# Antibody substitutions at a helix and loop of ThiS

A loop proline, just beyond an alanine-rich helix, was the most distinctive residue of this site on ThiS, a sulfur carrier protein from Actinomycetes. The binder was an antibody Fv, with its heavy chain (HC) and light chain (LC) each numbered sequentially. Nothing was measured experimentally; all structures and binding effects were predicted by computation.

Target sequence: MTIEVNGTEREVPDGATVADVLAALALPTSGTAVALNGQVVPRNAHAATVVPAWARLEVLTAVQGG

Starting design: VH: QVQLVQSGAEVKKPGSSVKVSCKASGYNFNDHTLHWVRQAPGQGLEWMGIISPGQGVTYYNQRFKGRVTITADESTSTAYMELSSLRSEDTAVYYCARAEFLGQNLSYWGQGTLVTVSS VL: DIVMTQTPLSLSVTPGQPASISCRSSQSLDDLQSLHGFHWYLQKPGQSPQLLIYKVSNLASGVPDRFSGSGSGTDFTLKISRVEAEDVGVYYCMQYSDAIVTFGQGTKLEIK

Structure prediction before any mutation:
Amino acid sequence: MTIEVNGTEREVPDGATVADVLAALALPTSGTAVALNGQVVPRNAHAATVVPAWARLEVLTAVQGG
Amino acid sequence: QVQLVQSGAEVKKPGSSVKVSCKASGYNFNDHTLHWVRQAPGQGLEWMGIISPGQGVTYYNQRFKGRVTITADESTSTAYMELSSLRSEDTAVYYCARAEFLGQNLSYWGQGTLVTVSS
Amino acid sequence: DIVMTQTPLSLSVTPGQPASISCRSSQSLDDLQSLHGFHWYLQKPGQSPQLLIYKVSNLASGVPDRFSGSGSGTDFTLKISRVEAEDVGVYYCMQYSDAIVTFGQGTKLEIK
């Protein structure tokens, strides 16, 4: 399915979660803020939130931690 | 068919740098992360870092203390790993590997590049 | 970082006998994302590593069903119901979480 991440279209598997998308972006769930179609997705919901087709994901990161 | 083809073996002196390439084919380069993993002779696998091509986002194993830099060139579908300030302990086979979107399992591996650091 | 500890580090098995390899994580893999980041690899002599089992228990394409994986929390197990000569090599567990990967130290399987 097609989604948009920070203004760029991406193909992702059907049923992918927010956490799956972050992993594919090489981003940790810790220190990353996500909005899905304008709605904040709390960190504790990243793994449980399924991304719908044509969703708009906005991803903001803090300074990379190690 | 997914393929990862790496650059050839290198012999380097201590204190120099090496840059290993990994040319990807058979898939959309920006749709999957690439990982770099090395293996010293007779030793286990050591993860070096990850890149998301297109976004250019990288994350590194802190044990390298900033000596590793991973980059990607979307126009050639090629990832690069550069290791600086080489030591004899950096003698290893260096692999690139493509992760699956779900779970980040490494389903496809390059053939490996032997880097020998000797004085 | 999460440390993955394998036991045993070396295993010598008579052909046709079962084998079991354990991998223990330093932190519980207690959420679904952490659990789904756990995988097993086999490196046959002279070859690149190859995916064997992904997401704890799923066989990679072309892997025979005499291989199985299980586990949760801190304890994960790879089993071979009947070892064959082609199973010789080094087995590695791997964990992905929060953009970081760690491997176990490896378990060498030999035929005796």

In the starting model, that proline, target P28, met HC Y59, LC D98 and LC A99. CDR-H3 covered the helix and neighbouring target residues V12 and P13, while CDR-H2 lay along the helix's end. Each design was built on, and compared with, the best so far, termed the incumbent.

## 1. HC Q104E and LC Q33E

Replacing both glutamines with glutamate gave a large predicted loss. HC Q104 in CDR-H3 had rested against target A23, and LC Q33 in CDR-L1 against target A19, but the variant could not be placed reliably. Added negative charge near a helix bearing the acidic target D20 may have been unfavourable, although neither substitution could be blamed individually. The starting design remained the incumbent.

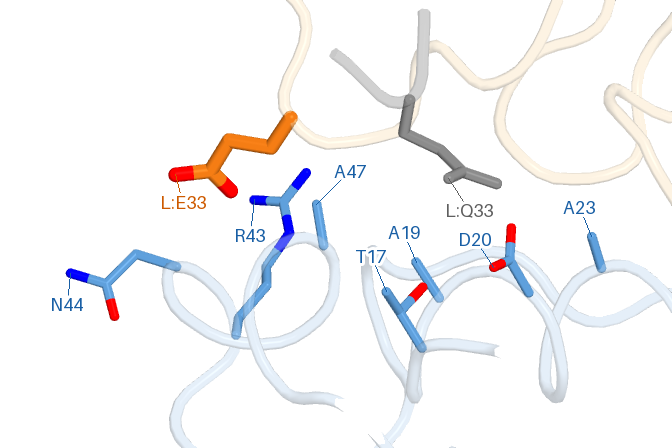
LC Q33E overlaid on the earlier pose near target A19, D20 and A23, with the old side chain gray, the new one orange and target residues blue. Each close-up shows one of several predicted models, with close polar atoms joined by dashes; some don't hold up in repeat predictions, and the text doesn't count them.

## 2. HC Y59Q and LC D98S

The design carrying HC Y59Q and LC D98S ranked far worse and was set aside. Both original residues had touched target P28, and LC D98 in CDR-L3 had also hydrogen-bonded to target T29 and S30. No dependable binding geometry emerged. Aromatic rings pack well against proline, and carboxylates readily accept hydrogen bonds from loops, so the pair plausibly removed two kinds of support at once.

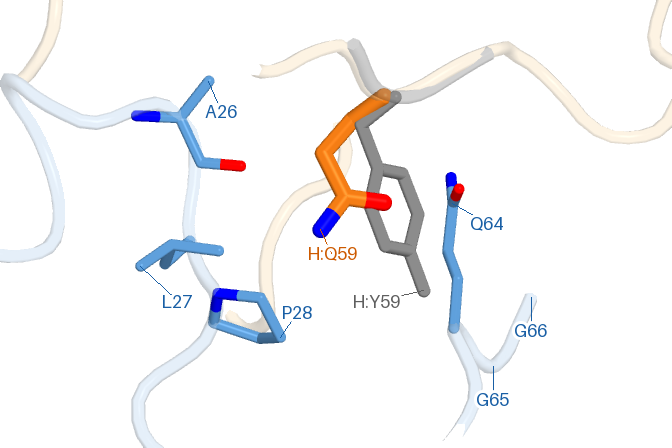
HC Y59Q overlaid on the earlier pose, beside target A26, L27 and P28.

## 3. LC Y96V

On its own, LC Y96V was predicted to impair binding severely. The CDR-L3 tyrosine had lain against target A23 in the helix, and with valine the arrangement of the complex became uncertain. A short, branched side chain probably could not reach a surface offering only an alanine methyl group. Tyrosine was retained.

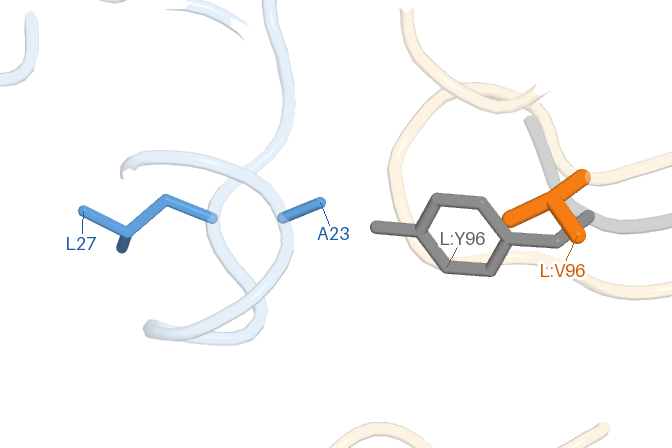
LC Y96V with target A23 and L27.

## 4. HC L102K and LC D98R

Together, HC L102K and LC D98R came out far behind in the prediction. HC L102 in CDR-H3 had covered target P13, A16 and D20, while LC D98 had accepted hydrogen bonds from the target loop. The new contacts could not be modelled with confidence. Lysine may have suited the partly nonpolar patch poorly, and arginine could not have replaced aspartate as an acceptor. Neither was kept.

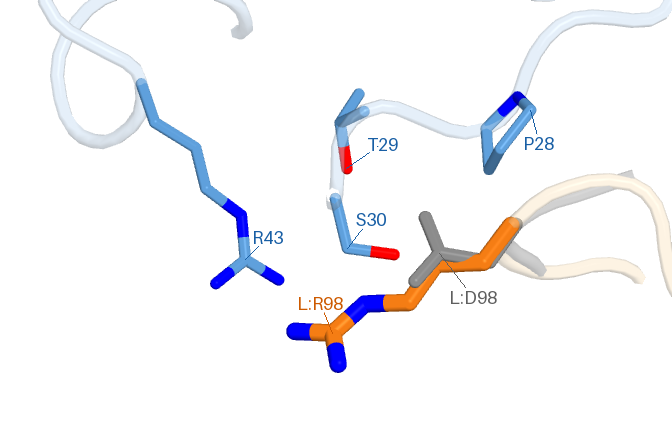
LC D98R superimposed on the earlier pose, with target P28, T29, S30 and R43.

## 5. HC L102H and LC Q33E

Combining HC L102H with LC Q33E was predicted to improve binding. The histidine gave up leucine's contacts with target P13 and A16, but stayed against target D20 and hydrogen-bonded to it. LC E33 exchanged packing on target A19 for a hydrogen bond to target T29. Elsewhere, HC F101 reached target A16 and LC L32 reached target A47, while HC V57 lost target L27.

Either new hydrogen bond could have contributed, and this design became the incumbent. Its tolerance of LC E33 suggested that the loss in design 1 arose from HC Q104E or from pairing the glutamates.

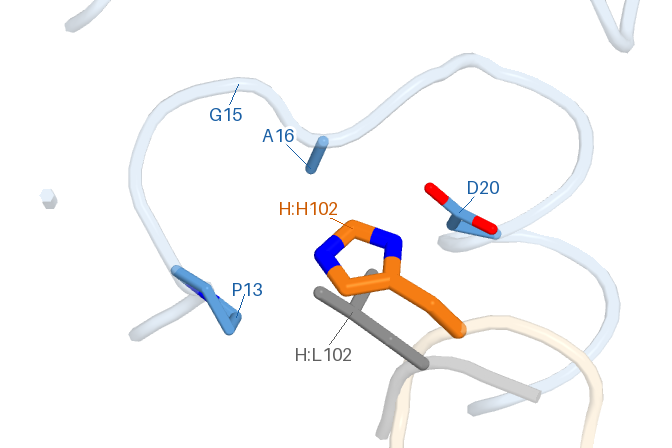
HC L102H with target P13, A16 and D20.

## 6. HC V57N

HC V57N, in CDR-H2, produced a predicted gain. Valine had leaned on target A26, whereas asparagine hydrogen-bonded to the backbone of target L25. Carbonyl groups at the end of a helix often lack partners within it, so an amide donor probably suited this spot better than a hydrocarbon. The substitution was carried forward.

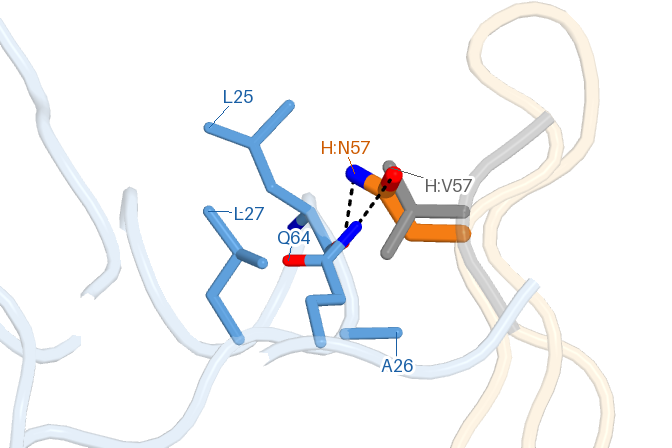
HC V57N beside target L25, A26 and L27.

## 7. HC D31Y

With HC D31Y, the ranking was essentially unchanged. The CDR-H1 aspartate had made no persistent contact, while tyrosine lay against target E11 in a strand; HC Y59 also met target Q64. These additions may have been too peripheral to matter, and design 6 remained the incumbent.

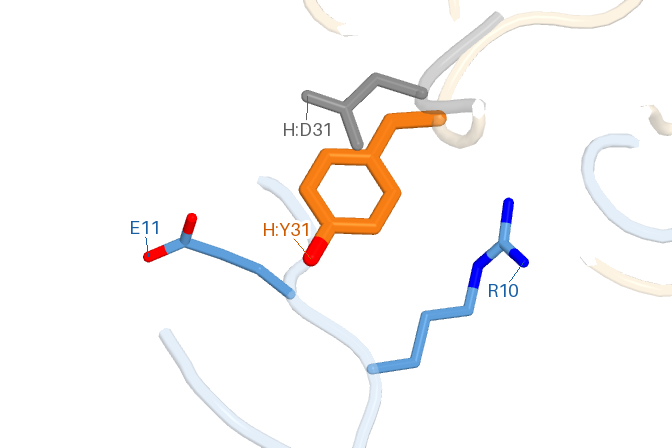
HC D31Y near target R10 and E11.

## 8. LC D98Y and LC A99I

The adjacent substitutions LC D98Y and LC A99I ranked far worse. In the incumbent, both positions had touched target P28. LC D98 had also hydrogen-bonded to the backbone and side chains of target T29 and S30, and formed a salt bridge with target R43. The variant had no trustworthy placement, possibly because it sacrificed this polar network while adding bulk beside the proline. Both substitutions were discarded.

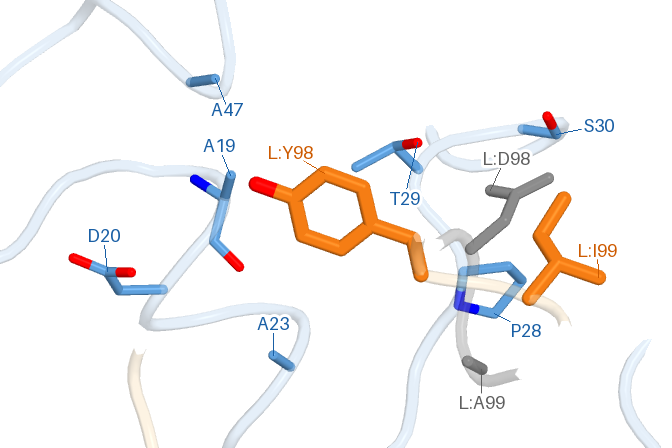
LC D98Y and LC A99I overlaid on the earlier pose, with target A23, P28, T29 and S30.

## 9. HC D31Y and HC H102L

Pairing HC D31Y with the reversion HC H102L came out ahead in the prediction. Tyrosine again met target E11, and leucine traded the hydrogen bond to target D20 for broader packing across target P13, A16 and D20. HC N57 gained target L27, while HC F101 lost target A16 and LC L32 lost target A47 and A48.

Because tyrosine alone had been neutral, the comparison with design 7 pointed to leucine, at least alongside HC Y31. Nonpolar coverage apparently outweighed the hydrogen bond, which hinted that design 5 had owed more to LC Q33E than to histidine. This design became the incumbent.

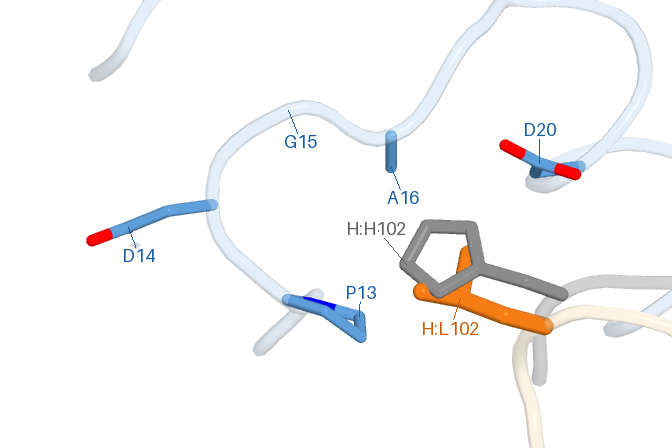
HC H102L with target P13, A16 and D20.

## 10. LC L59R

LC L59R left predicted binding about the same. Neither leucine nor arginine at this CDR-L2 position made a lasting contact with ThiS, so the added charge was presumably too distant to matter. The incumbent stood.

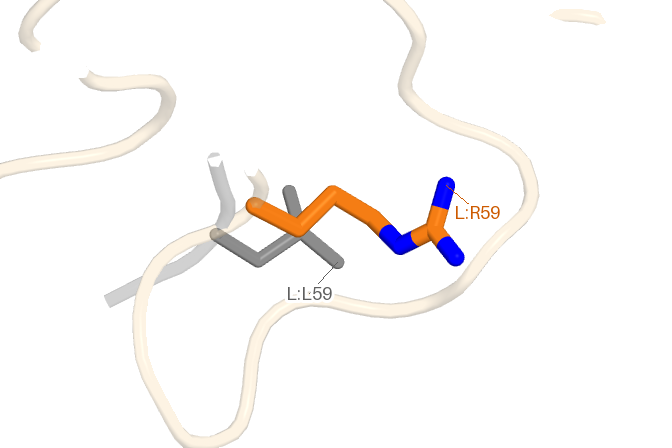
LC L59R, with no target residue close enough to be drawn.

## 11. HC L34I

The HC L34I design ranked about level with the incumbent. This CDR-H1 position did not engage the target before or after, and exchanging similar hydrophobic residues probably left its neighbours undisturbed. The substitution was not adopted.

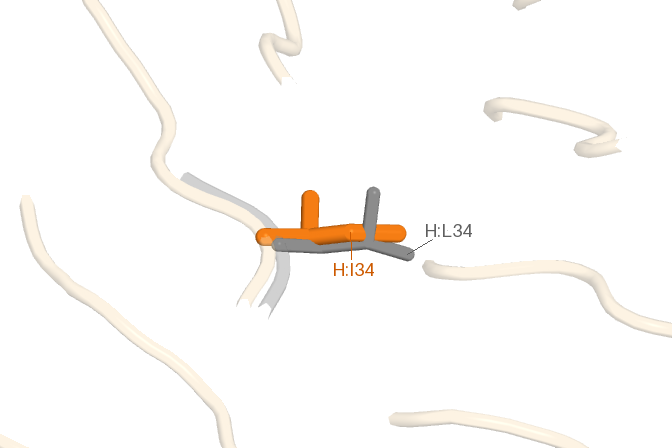
HC L34I, with no target residue within drawing range.

## 12. HC I50V and HC S52N

A predicted loss followed from HC I50V and HC S52N, both in CDR-H2. Valine preserved isoleucine's contact with target A26. Asparagine still touched target L25, but bonded to its backbone, whereas serine had bonded to that of target A24. HC T33 gained packing on target A26 and HC N57 a bond to its backbone, yet HC Q55 lost target L25 and HC N57 lost target L27. The fit around the helix end may have shifted unfavourably, though the two effects were not separated. The incumbent was kept.

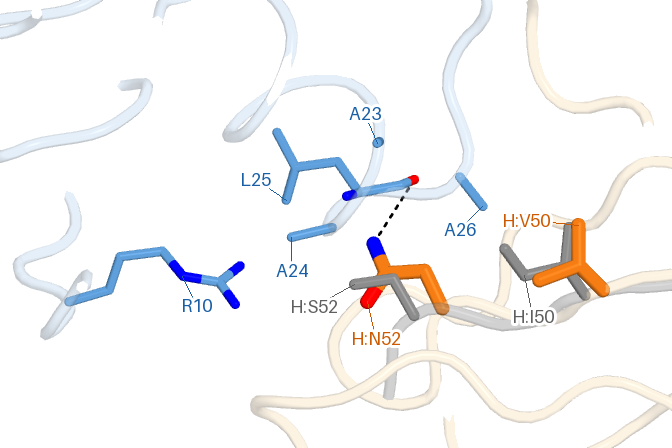
HC I50V and HC S52N around target A24, L25 and A26.

## 13. HC S52Y

HC S52Y was predicted to impair binding. Tyrosine kept contact with target L25 and both packed against and hydrogen-bonded to target R10, but serine's bond to the target A24 backbone disappeared. So did the bond from the HC N30 backbone to target R10 and the contact of HC Q55 with target L25. As with asparagine, a larger residue seemed to make its contacts at its neighbours' expense. Serine stayed.

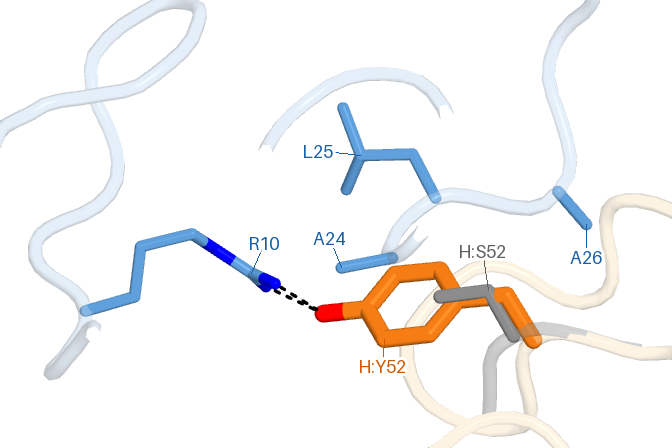
HC S52Y with target R10, A24 and L25.

## 14. HC Y31N and LC A99W

Introducing HC Y31N and LC A99W brought a large predicted loss. Asparagine replaced packing on target E11 with a bond to its backbone. Where alanine had touched only target P28, tryptophan spread over target L22, A23, A26, L27 and P28 and bonded to the L27 backbone. HC N57 and HC Y59 gained target A26, but HC I50 lost it, HC N57 lost target L27, and LC Y96 lost target A23.

The bulky indole may have displaced useful packing, including that of the tyrosine examined in design 3, although it was not tested alone. Neither substitution was carried forward.

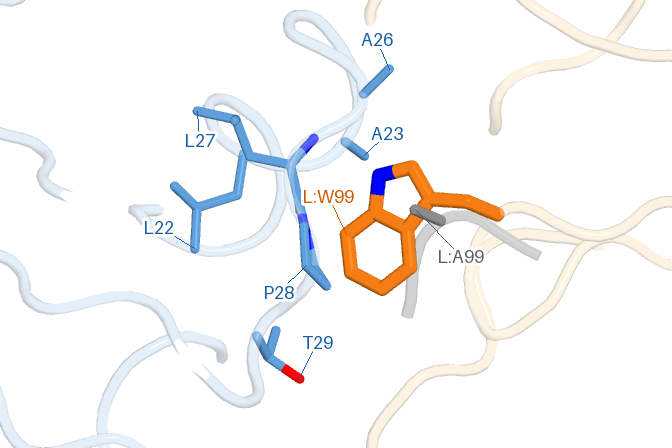
LC A99W among target L22, A23, A26, L27 and P28.

## 15. HC F101A and HC N105A

The CDR-H3 pair HC F101A and HC N105A came out behind in the prediction. Phenylalanine had spanned target V12, P13, D20, V21 and A24, of which alanine reached only P13. HC position 105 had no stable contact in either form. The HC Y31 backbone gained a bond to target R10, and HC T33 and HC S52 gained target A26. Lost hydrophobic packing between strand and helix was the likeliest explanation, though a structural role for HC N105 could not be excluded. The incumbent was unchanged.

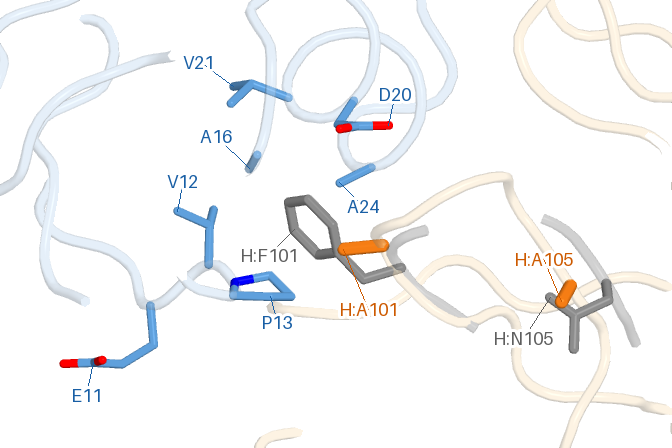
HC F101A and HC N105A with target V12, P13, D20, V21 and A24.

## The best design and the preferences of the site

Design 9 was the best overall and ranked far better than the start, with a confidently predicted interface. It differed from the start by HC D31Y, HC V57N and LC Q33E.

Final design: VH: QVQLVQSGAEVKKPGSSVKVSCKASGYNFNYHTLHWVRQAPGQGLEWMGIISPGQGNTYYNQRFKGRVTITADESTSTAYMELSSLRSEDTAVYYCARAEFLGQNLSYWGQGTLVTVSS VL: DIVMTQTPLSLSVTPGQPASISCRSSQSLDDLESLHGFHWYLQKPGQSPQLLIYKVSNLASGVPDRFSGSGSGTDFTLKISRVEAEDVGVYYCMQYSDAIVTFGQGTKLEIK

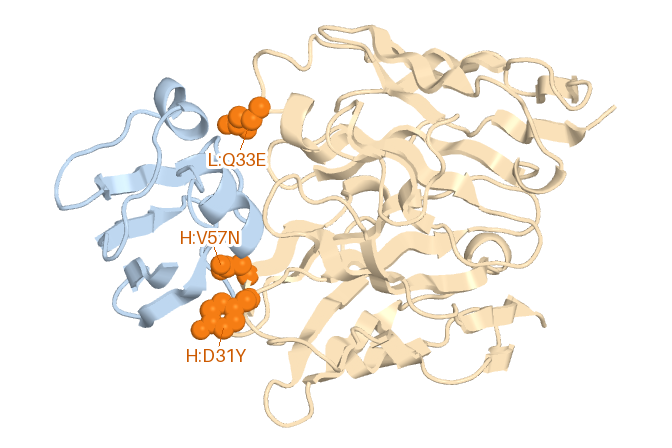
The whole final complex, with ThiS pale blue, the antibody pale orange and side chains that differ from the start as orange spheres.

Over the target helix and the adjoining surface, the predictions favoured substantial hydrophobic side chains: an aromatic ring at HC 101, leucine at HC 102 and tyrosine at LC 96. At the helix end they favoured compact hydrogen-bond donors to the target backbone, serine at HC 52 and asparagine at HC 57, with HC I50 packing alongside. Around target P28, the preferred arrangement was an aromatic HC Y59, a small LC A99 and an acidic LC D98 bonding to target T29 and S30, although these were changed only in paired substitutions. HC Y31 was neutral alone, and LC E33 ended up against target A19, as glutamine had been, so its final contacts did not explain any benefit.

The predictions argued against shortening LC Y96 or enlarging HC S52. With less certainty, they also disfavoured trimming HC F101, replacing LC D98, adding bulk at LC 99, or placing lysine at HC 102 or glutamate at HC 104. Overall, they favoured side chains that complemented the helix and loop while leaving the neighbouring packing in place.